# A helical minibinder against a MerR family DNA-binding protein

A tyrosine sits on a helix of this target, a MerR family DNA-binding protein from Gammaproteobacteria, offering an aromatic face for packing and a hydroxyl for hydrogen bonding. Arginines, lysines and glutamates lie around it, and a 74-residue minibinder was placed against this surface.

Target sequence: MKNLLQVKTVSEQVGLSLESIRYYEKMGLISPIRGENGYRLFNQEMTDTLKFIKNCRHVGFSVEEIKALQQMQSQPHNRCDNATELLTRHIARIDEQIAQLQHMKAHLTALQGCQENDVAHCKVITGLQKNCEV

Starting binder: GMSESELLEIAADYIEDLLEELRGGERSDDEVLDAMVAFLEEMARDGASPELIERVRRLMLERFAAYLRAARRQ

Predicted structure:
């Protein structure tokens, strides 16, 4: 039996803001049913789709990547080479972000322990005045 | 991928929906502004350039300002 929910209830159950759900609708990731009074209505499949979107966004996938993944799901007999490529590129982006954060952390860690009493001699201030290249 | 013209059309549709809710009393001025910020934040998460984000922001603000001017003439 269909169990149709209004957007406010779906927002609470999935843990997505009303604004995020509207954004995903406008971007074409989900197409709610319109009730007699114009309210957006969601069935269980749509609610599960929003949970999928939330999980993908949590790990950093873009809306375009999520749309591509949805299209692959609708064609289960095709090879998953495109999904594997998307995942590989995504992991590479994460690795780059980790490296950049590790570099910034190392720079800040090297500045720890400044014991100077004035700004002119403070290694924290002078070290931050230098450019930090990643 | 989505072209800049397609994204601008989507942003226009998004703000028009918000303004319809404002007209109907379902949303306040501040809630429209918050929803506009949320749209721009999603664009940033998707790697949109600062220039494109600014174009979308201006589009939505111009639509909002035009709405407020029209509402005041009543």
């Amino acid at each position: 039996m269909k169990n149709l929910l209004q957007v406010k209830t779906v927002s609470e159950q999935v843990g997505l803001s009303l604004e995020s759900i509207r954004y995903y609708e406008k971007m074409g990731l989900i197409s709610p049913i319109r009730g007699e009074n114009g309210y957006r209505l969601f069935n269980q499949e749509m609610t599960d789709t929003l949970k999928f979107i939330k999980n993908c966004r949590h790990v950093g996938f873009s809306v375009e990547e999520i749309k591509a993944l949805q299209q692959m799901q609708s064609q289960p007999h095709n090879r998953c080479d495109n999904a594997t490529e998307l995942l590989t590129r995504h992991i590479a982006r994460i690795d780059e972000q980790i490296a950049q954060l590790q570099h910034m952390k190392a720079h800040l860690t090297a500045l720890q322990g400044c014991q100077e009493n004035d700004v002119a001699h403070c290694k924290v201030i002078t070290g931050l005045q230098k450019n930090c290249e990643v | 991928g989505m072209s800049e013209s397609e994204l601008l059309e989507i942003a226009a549709d998004y703000i028009e929906d918000l303004l319809e809710e404002l007209r109907g009393g379902e949303r306040s001025d501040d809630e429209v502004l918050d929803a506009m910020v949320a749209f721009l934040e999603e664009m940033a998460r998707d790697g949109a350039s600062p220039e494109l984000i600014e174009r979308v922001r201006r589009l939505m603000l111009e639509r909002f300002a035009a709405y407020l001017r029209a509402a005041r003439r009543q």

All structures and effects on binding described here were predicted by computer, not measured at the bench. Each round mutated the binder and compared the result with the working design, the best one found up to that point.

## Round 1: E42P

Glu42, in the binder's second helix, packed against the target's Tyr23, hydrogen-bonded to its Ser20 and formed a salt bridge with its Arg57. With proline there, the design scored far below the starting binder, which remained the working design.

Only the Tyr23 contact survived at this position, and the binder's Asp13 and Leu18 also lost packing. Proline lacks the backbone NH that a helix needs, so local distortion probably compounded the loss of polar contacts.

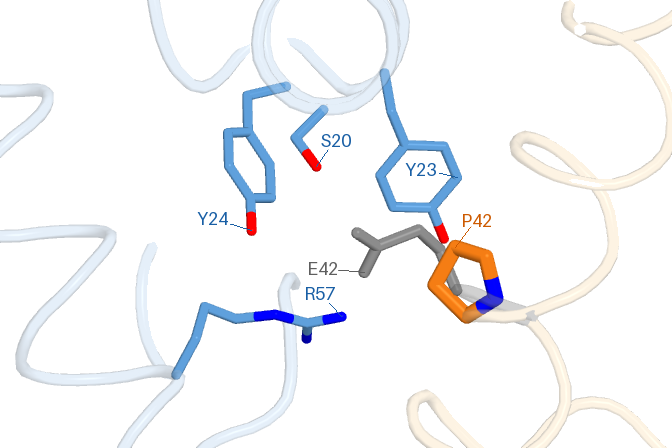
E42P beside the target's Ser20, Tyr23, Tyr24 and Arg57, with the old side chain gray, the new one orange and target residues blue. Dashes in these pictures mark polar contacts in a single prediction; the text counts only contacts that most of the models share.

## Round 2: R45F

One turn further along, the binder's Arg45 hydrogen-bonded to the backbone of the target's Arg57, bringing two positive charges close together. The phenylalanine variant scored above the working design and replaced it.

Phe45 packed against Arg57 and the target's Gly60. The mutation probably relieved repulsion while laying a flat ring on a surface that glycine, with no side chain, leaves accessible.

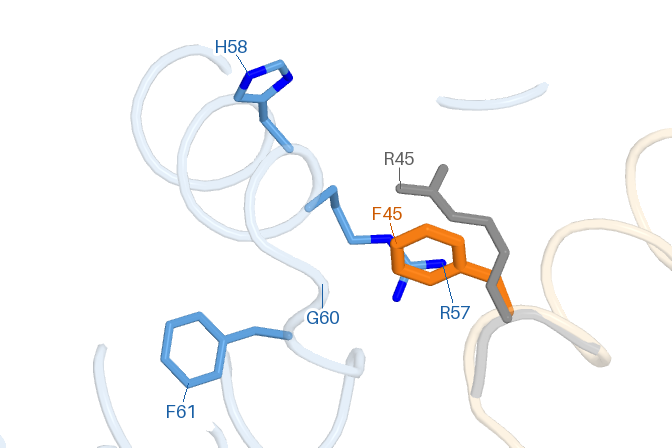
R45F with the target's Arg57, His58, Gly60 and Phe61.

## Round 3: D13E and F45R

Asp13, in the binder's first helix, packed against the target's Lys26 and formed a salt bridge with it, while Phe45 rested on Arg57 and Gly60. Mutating both gave a design that scored far below the working design and was discarded.

Glu13 kept the salt bridge but not the packing. Arg45 again faced a like charge and lost Gly60, and the binder's Leu7 left the target's Met27. The arginine probably explained part of the drop, though D13E was not tested alone.

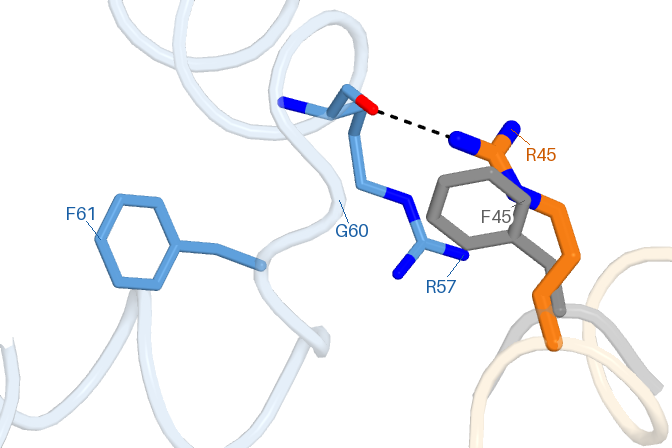
F45R with the target's Arg57, Gly60 and Phe61.

## Round 4: G1S

The binder's N-terminal Gly1 only grazed the target's Glu64. Serine scored level with it, and glycine stayed. The new residue made equally little contact, as might be expected at a loose chain end.

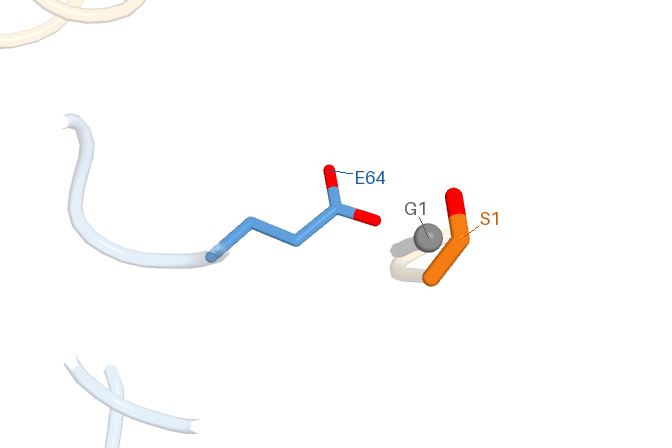
G1S near the target's Glu64.

## Round 5: I15L and E42L

The binder's Ile15, in the first helix, had no stable target contact, whereas Glu42 engaged Ser20, Tyr23 and Arg57. With leucine at both positions, the variant scored above the working design, and both mutations were carried forward.

Leu15 also stayed out of the interface. Leu42 kept only the packing on Tyr23, and the binder's Asp17 gained packing on the target's Arg22. A nonpolar, helix-favoring residue may suit the tyrosine ring better than a carboxylate that must shed water, but the gain could not be assigned to either mutation alone.

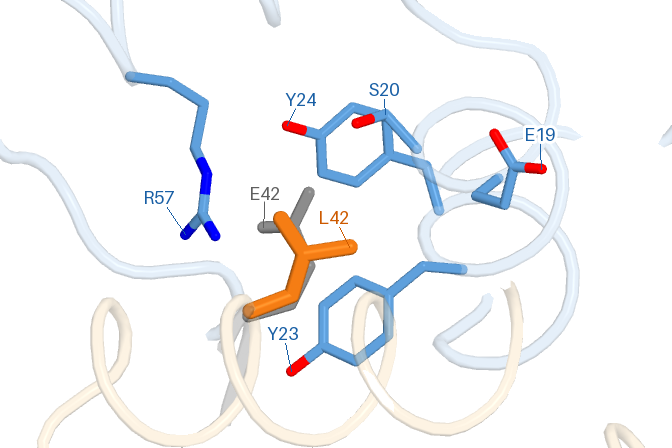
E42L among the target's Glu19, Ser20, Tyr23, Tyr24 and Arg57.

## Round 6: G1S and Y14F

Gly1 lay at the fringe near Glu64, and the binder's Tyr14 packed against the target's Arg22 and Lys26. The double mutant scored about the same as the working design and was not kept.

Ser1 remained marginal, and Phe14 preserved both contacts. The ring, lying against these long side chains, apparently had little need of its hydroxyl.

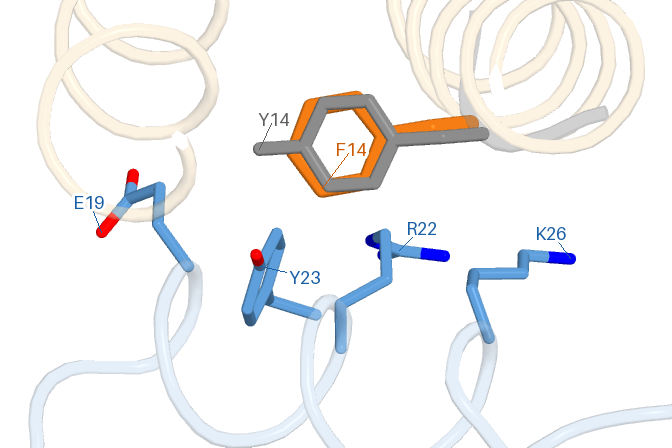
Y14F with the target's Glu19, Arg22, Tyr23 and Lys26.

## Round 7: L42K and F45Y

The binder's Leu42 packed on Tyr23, and its Phe45 on Arg57 and Gly60. Their more polar replacements scored far below the working design, which stood.

Lys42 contacted Ser20 and Tyr23, with a backbone hydrogen bond to the latter. Tyr45 packed on Arg57 and bonded to its backbone but lost Gly60. The binder's Asp13 and Asp17 lost packing, and its Asp46 shifted its packing from the target's Ser62 to Tyr23. A positive charge near Arg57, a displaced ring, or both could have been responsible.

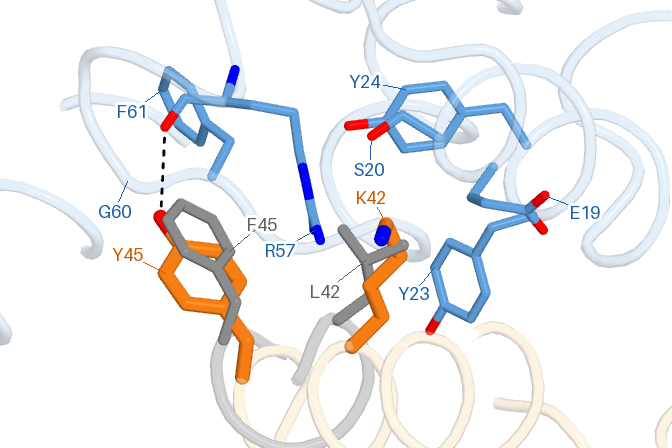
L42K and F45Y with the target's Glu19, Ser20, Tyr23, Tyr24, Arg57, Gly60 and Phe61.

## Round 8: R27Y and A38E

Arg27, in a binder loop, formed a salt bridge with the target's Glu19 but lay near its positive Arg22. The binder's Ala38, in the second helix, packed on Glu19. Together the mutations scored on a par with the working design, and neither was adopted.

Tyr27 hydrogen-bonded to Glu19. Glu38 bonded to the target's Ser17 and Ser20 while pressing its charge against Glu19, and the binder's Leu18 gained packing on Arg22. Gains and penalties may have cancelled.

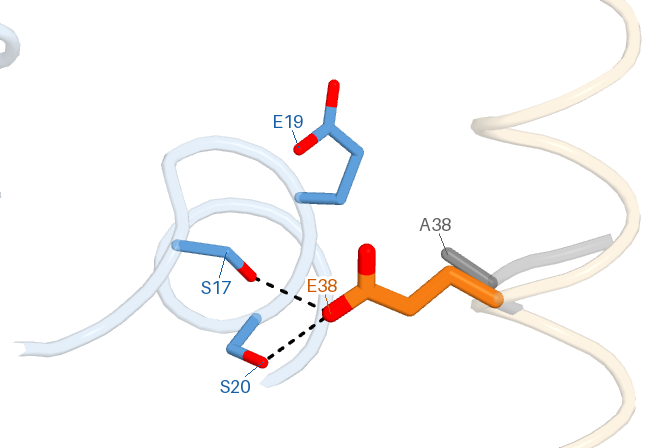
A38E with the target's Ser17, Glu19 and Ser20.

## Round 9: G1S and R27Y

The binder's Gly1 skimmed Glu64, and its Arg27 paired with Glu19. This combination scored neither above nor below the working design and was set aside.

Ser1 made a backbone hydrogen bond to Glu64, Tyr27 only brushed Glu19 and Arg22, and the binder's Leu18 again packed on Arg22. The lost salt bridge was perhaps worth little, since it came with a repulsion.

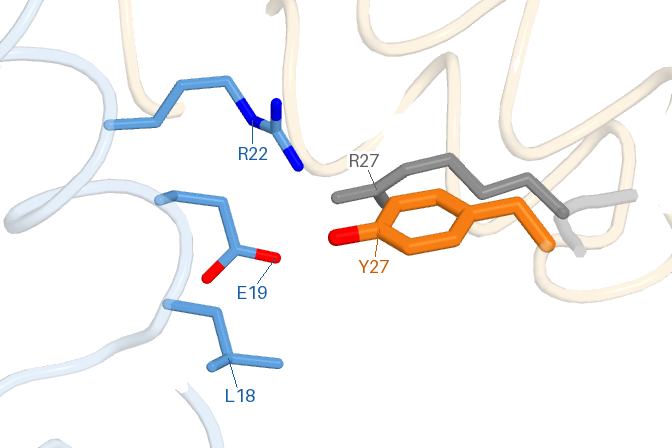
R27Y near the target's Leu18, Glu19 and Arg22.

## Round 10: L18V and L59M

In the working design, the binder's Leu18 scarcely reached Arg22, and Leu59, in its third helix, had no lasting target contact. The mutant scored much the same, so both leucines stayed. Val18 and Met59 were just as peripheral, which probably explained the tolerance.

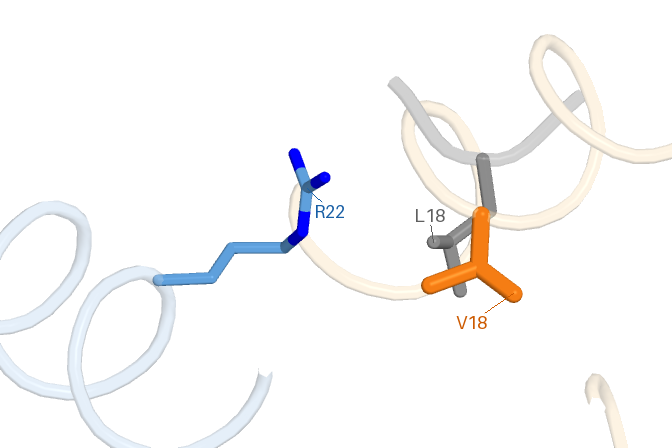
L18V near the target's Arg22.

## Round 11: G1S and G24R

Besides the marginal Gly1, this round changed Gly24, a residue of the binder's first helix with no steady partner on the target. The pair scored level with the working design and was dropped. Ser1 grazed Glu64 and Arg24 grazed the target's Asn37, apparently too lightly to matter.

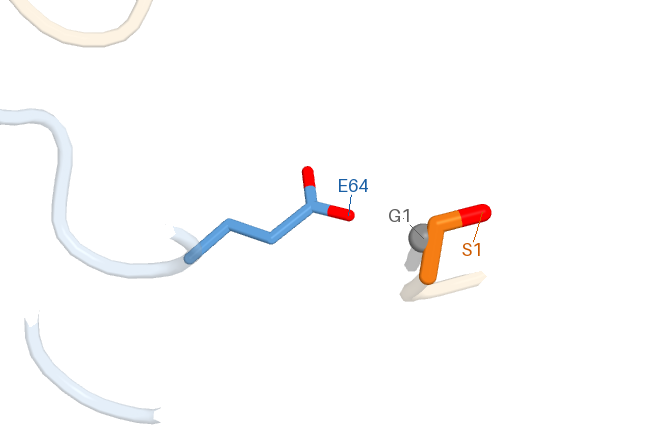
G1S beside the target's Glu64.

## Round 12: D13A

The binder's Asp13 made both packing and ionic contacts with Lys26. Alanine scored about equally, and aspartate was retained.

Ala13 still packed on Lys26. The salt bridge seemed dispensable, perhaps because the binder's Asp17 also paired with that lysine.

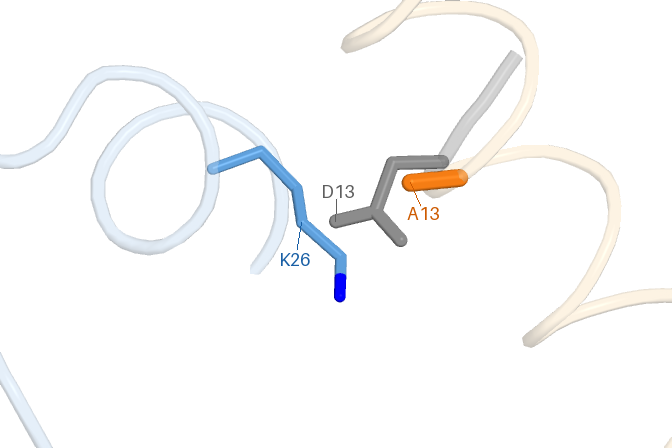
D13A with the target's Lys26.

## Round 13: G24R and F39L

The binder's Gly24 lay outside the interface, while Phe39, in its second helix, packed against Tyr23. Scoring no differently overall, the double mutant left the working design in place.

Arg24 found no stable partner. Leu39 kept the Tyr23 contact, and the binder's Met43 and Asp46 also packed on that ring, although its Tyr14 lost Lys26. Neighbors may have compensated for the smaller side chain.

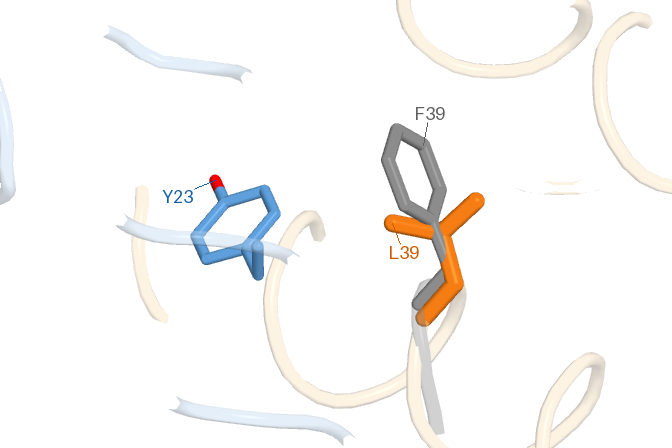
F39L with the target's Tyr23.

## Round 14: L42E and F45R

The binder's Leu42 covered Tyr23, and its Phe45 covered Arg57 and Gly60. Restoring both starting residues produced a variant that scored below the working design and was rejected.

Glu42 recovered its hydrogen bond to Ser20 and salt bridge with Arg57. Arg45 regained its backbone bond and its repulsion with Arg57, while the contacts from position 45 to Gly60 and from the binder's Leu7 to Met27 disappeared. The added polar bonds apparently did not repay these costs.

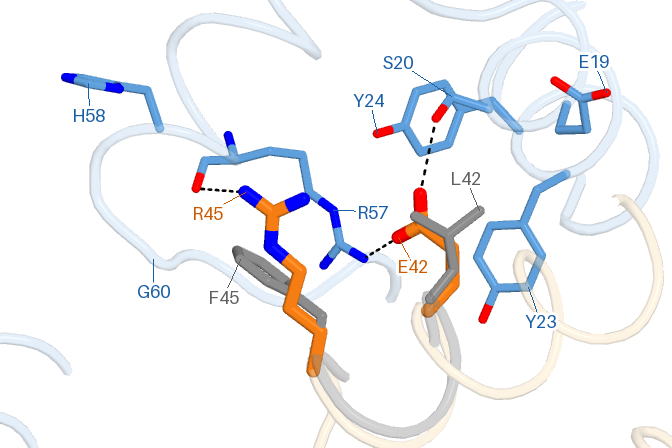
L42E and F45R with the target's Glu19, Ser20, Tyr23, Tyr24, Arg57, His58 and Gly60.

## Round 15: E21Q and L42V

Glu21, in the binder's first helix, formed a salt bridge with Arg22, and Leu42 packed on Tyr23. The variant scored far below the working design and went no further.

The complex could not be modelled with confidence, so no new contacts could be assigned. Glutamine lacks glutamate's charge, and valine is shorter and less suited to helices than leucine. Either or both could have contributed.

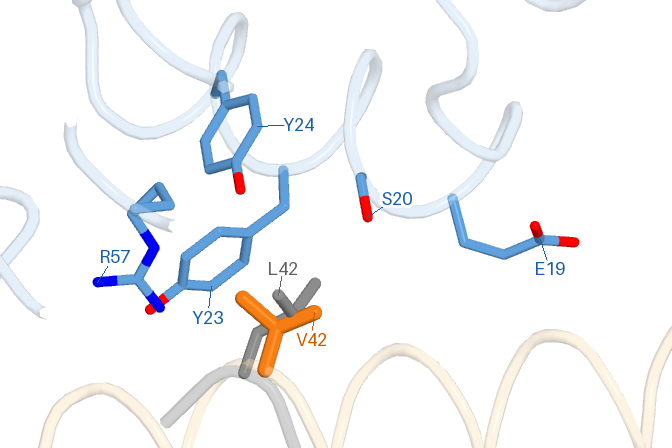
L42V with the target's Glu19, Ser20, Tyr23, Tyr24 and Arg57.

## Round 16: F45R

The binder's Phe45, lying against Arg57 and Gly60, was mutated alone. Arginine scored below it, and phenylalanine stayed.

Arg45 packed on Arg57 and bonded to its backbone, but brought back the like charge and lost Gly60. This supported the inference from round 2. It also meant that F45R alone could account for the decline in round 14, leaving the separate value of Leu42 unsettled.

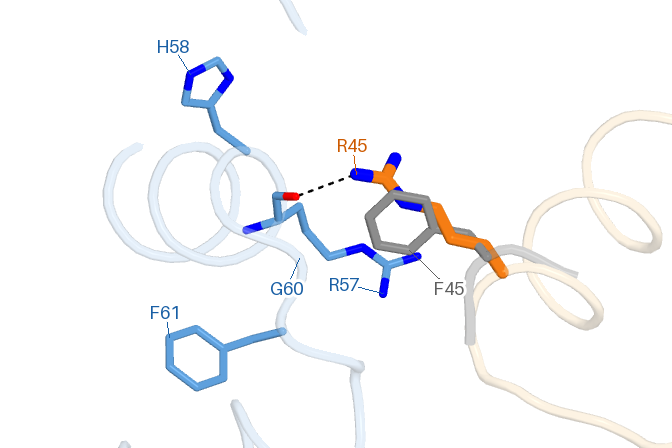
F45R with the target's Arg57, His58, Gly60 and Phe61.

## What the target wants from a binder

The best design emerged in round 5 and carried I15L, E42L and R45F. It scored far above the starting binder, with a confidently predicted interface.

Final binder: GMSESELLEIAADYLEDLLEELRGGERSDDEVLDAMVAFLELMAFDGASPELIERVRRLMLERFAAYLRAARRQ

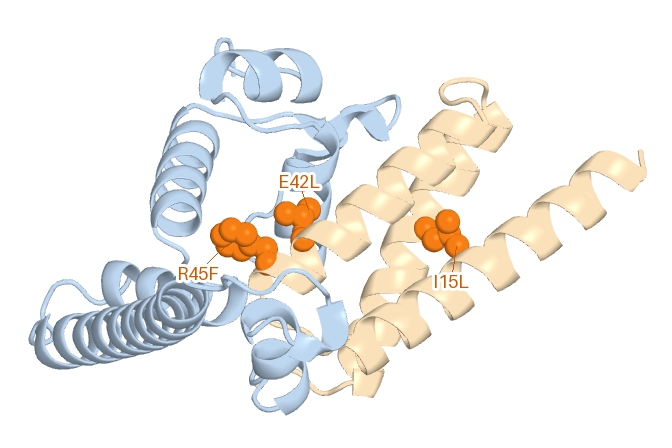
The final complex, with the target pale blue, the binder pale orange and side chains that differ from the start as orange spheres.

The predictions most clearly favored phenylalanine at binder position 45, against the target's Arg57 and Gly60. They were also consistent with nonpolar cover for Tyr23, from leucine at 42 and phenylalanine or leucine at 39. Nearby, the binder's Asp46, never mutated, bonded to Tyr23, Arg57 and the backbone of the target's Val63.

On the other side of the interface, the favored design presented acidic Asp17 and Glu21 and an aromatic ring at 14 to the target's Arg22 and Lys26 patch, with nonpolar Met2, Leu7 and Ile10 on its Met27. Binder positions 1, 18, 24, 27, 38 and 59 tolerated the mutations tried, and 13 accepted alanine.

The predictions disfavored arginine at 45 and proline at 42 and, as pairs, L42K with F45Y and E21Q with L42V. Around Tyr23 and Arg57, they leaned toward well-fitted nonpolar packing over additional hydrogen bonds.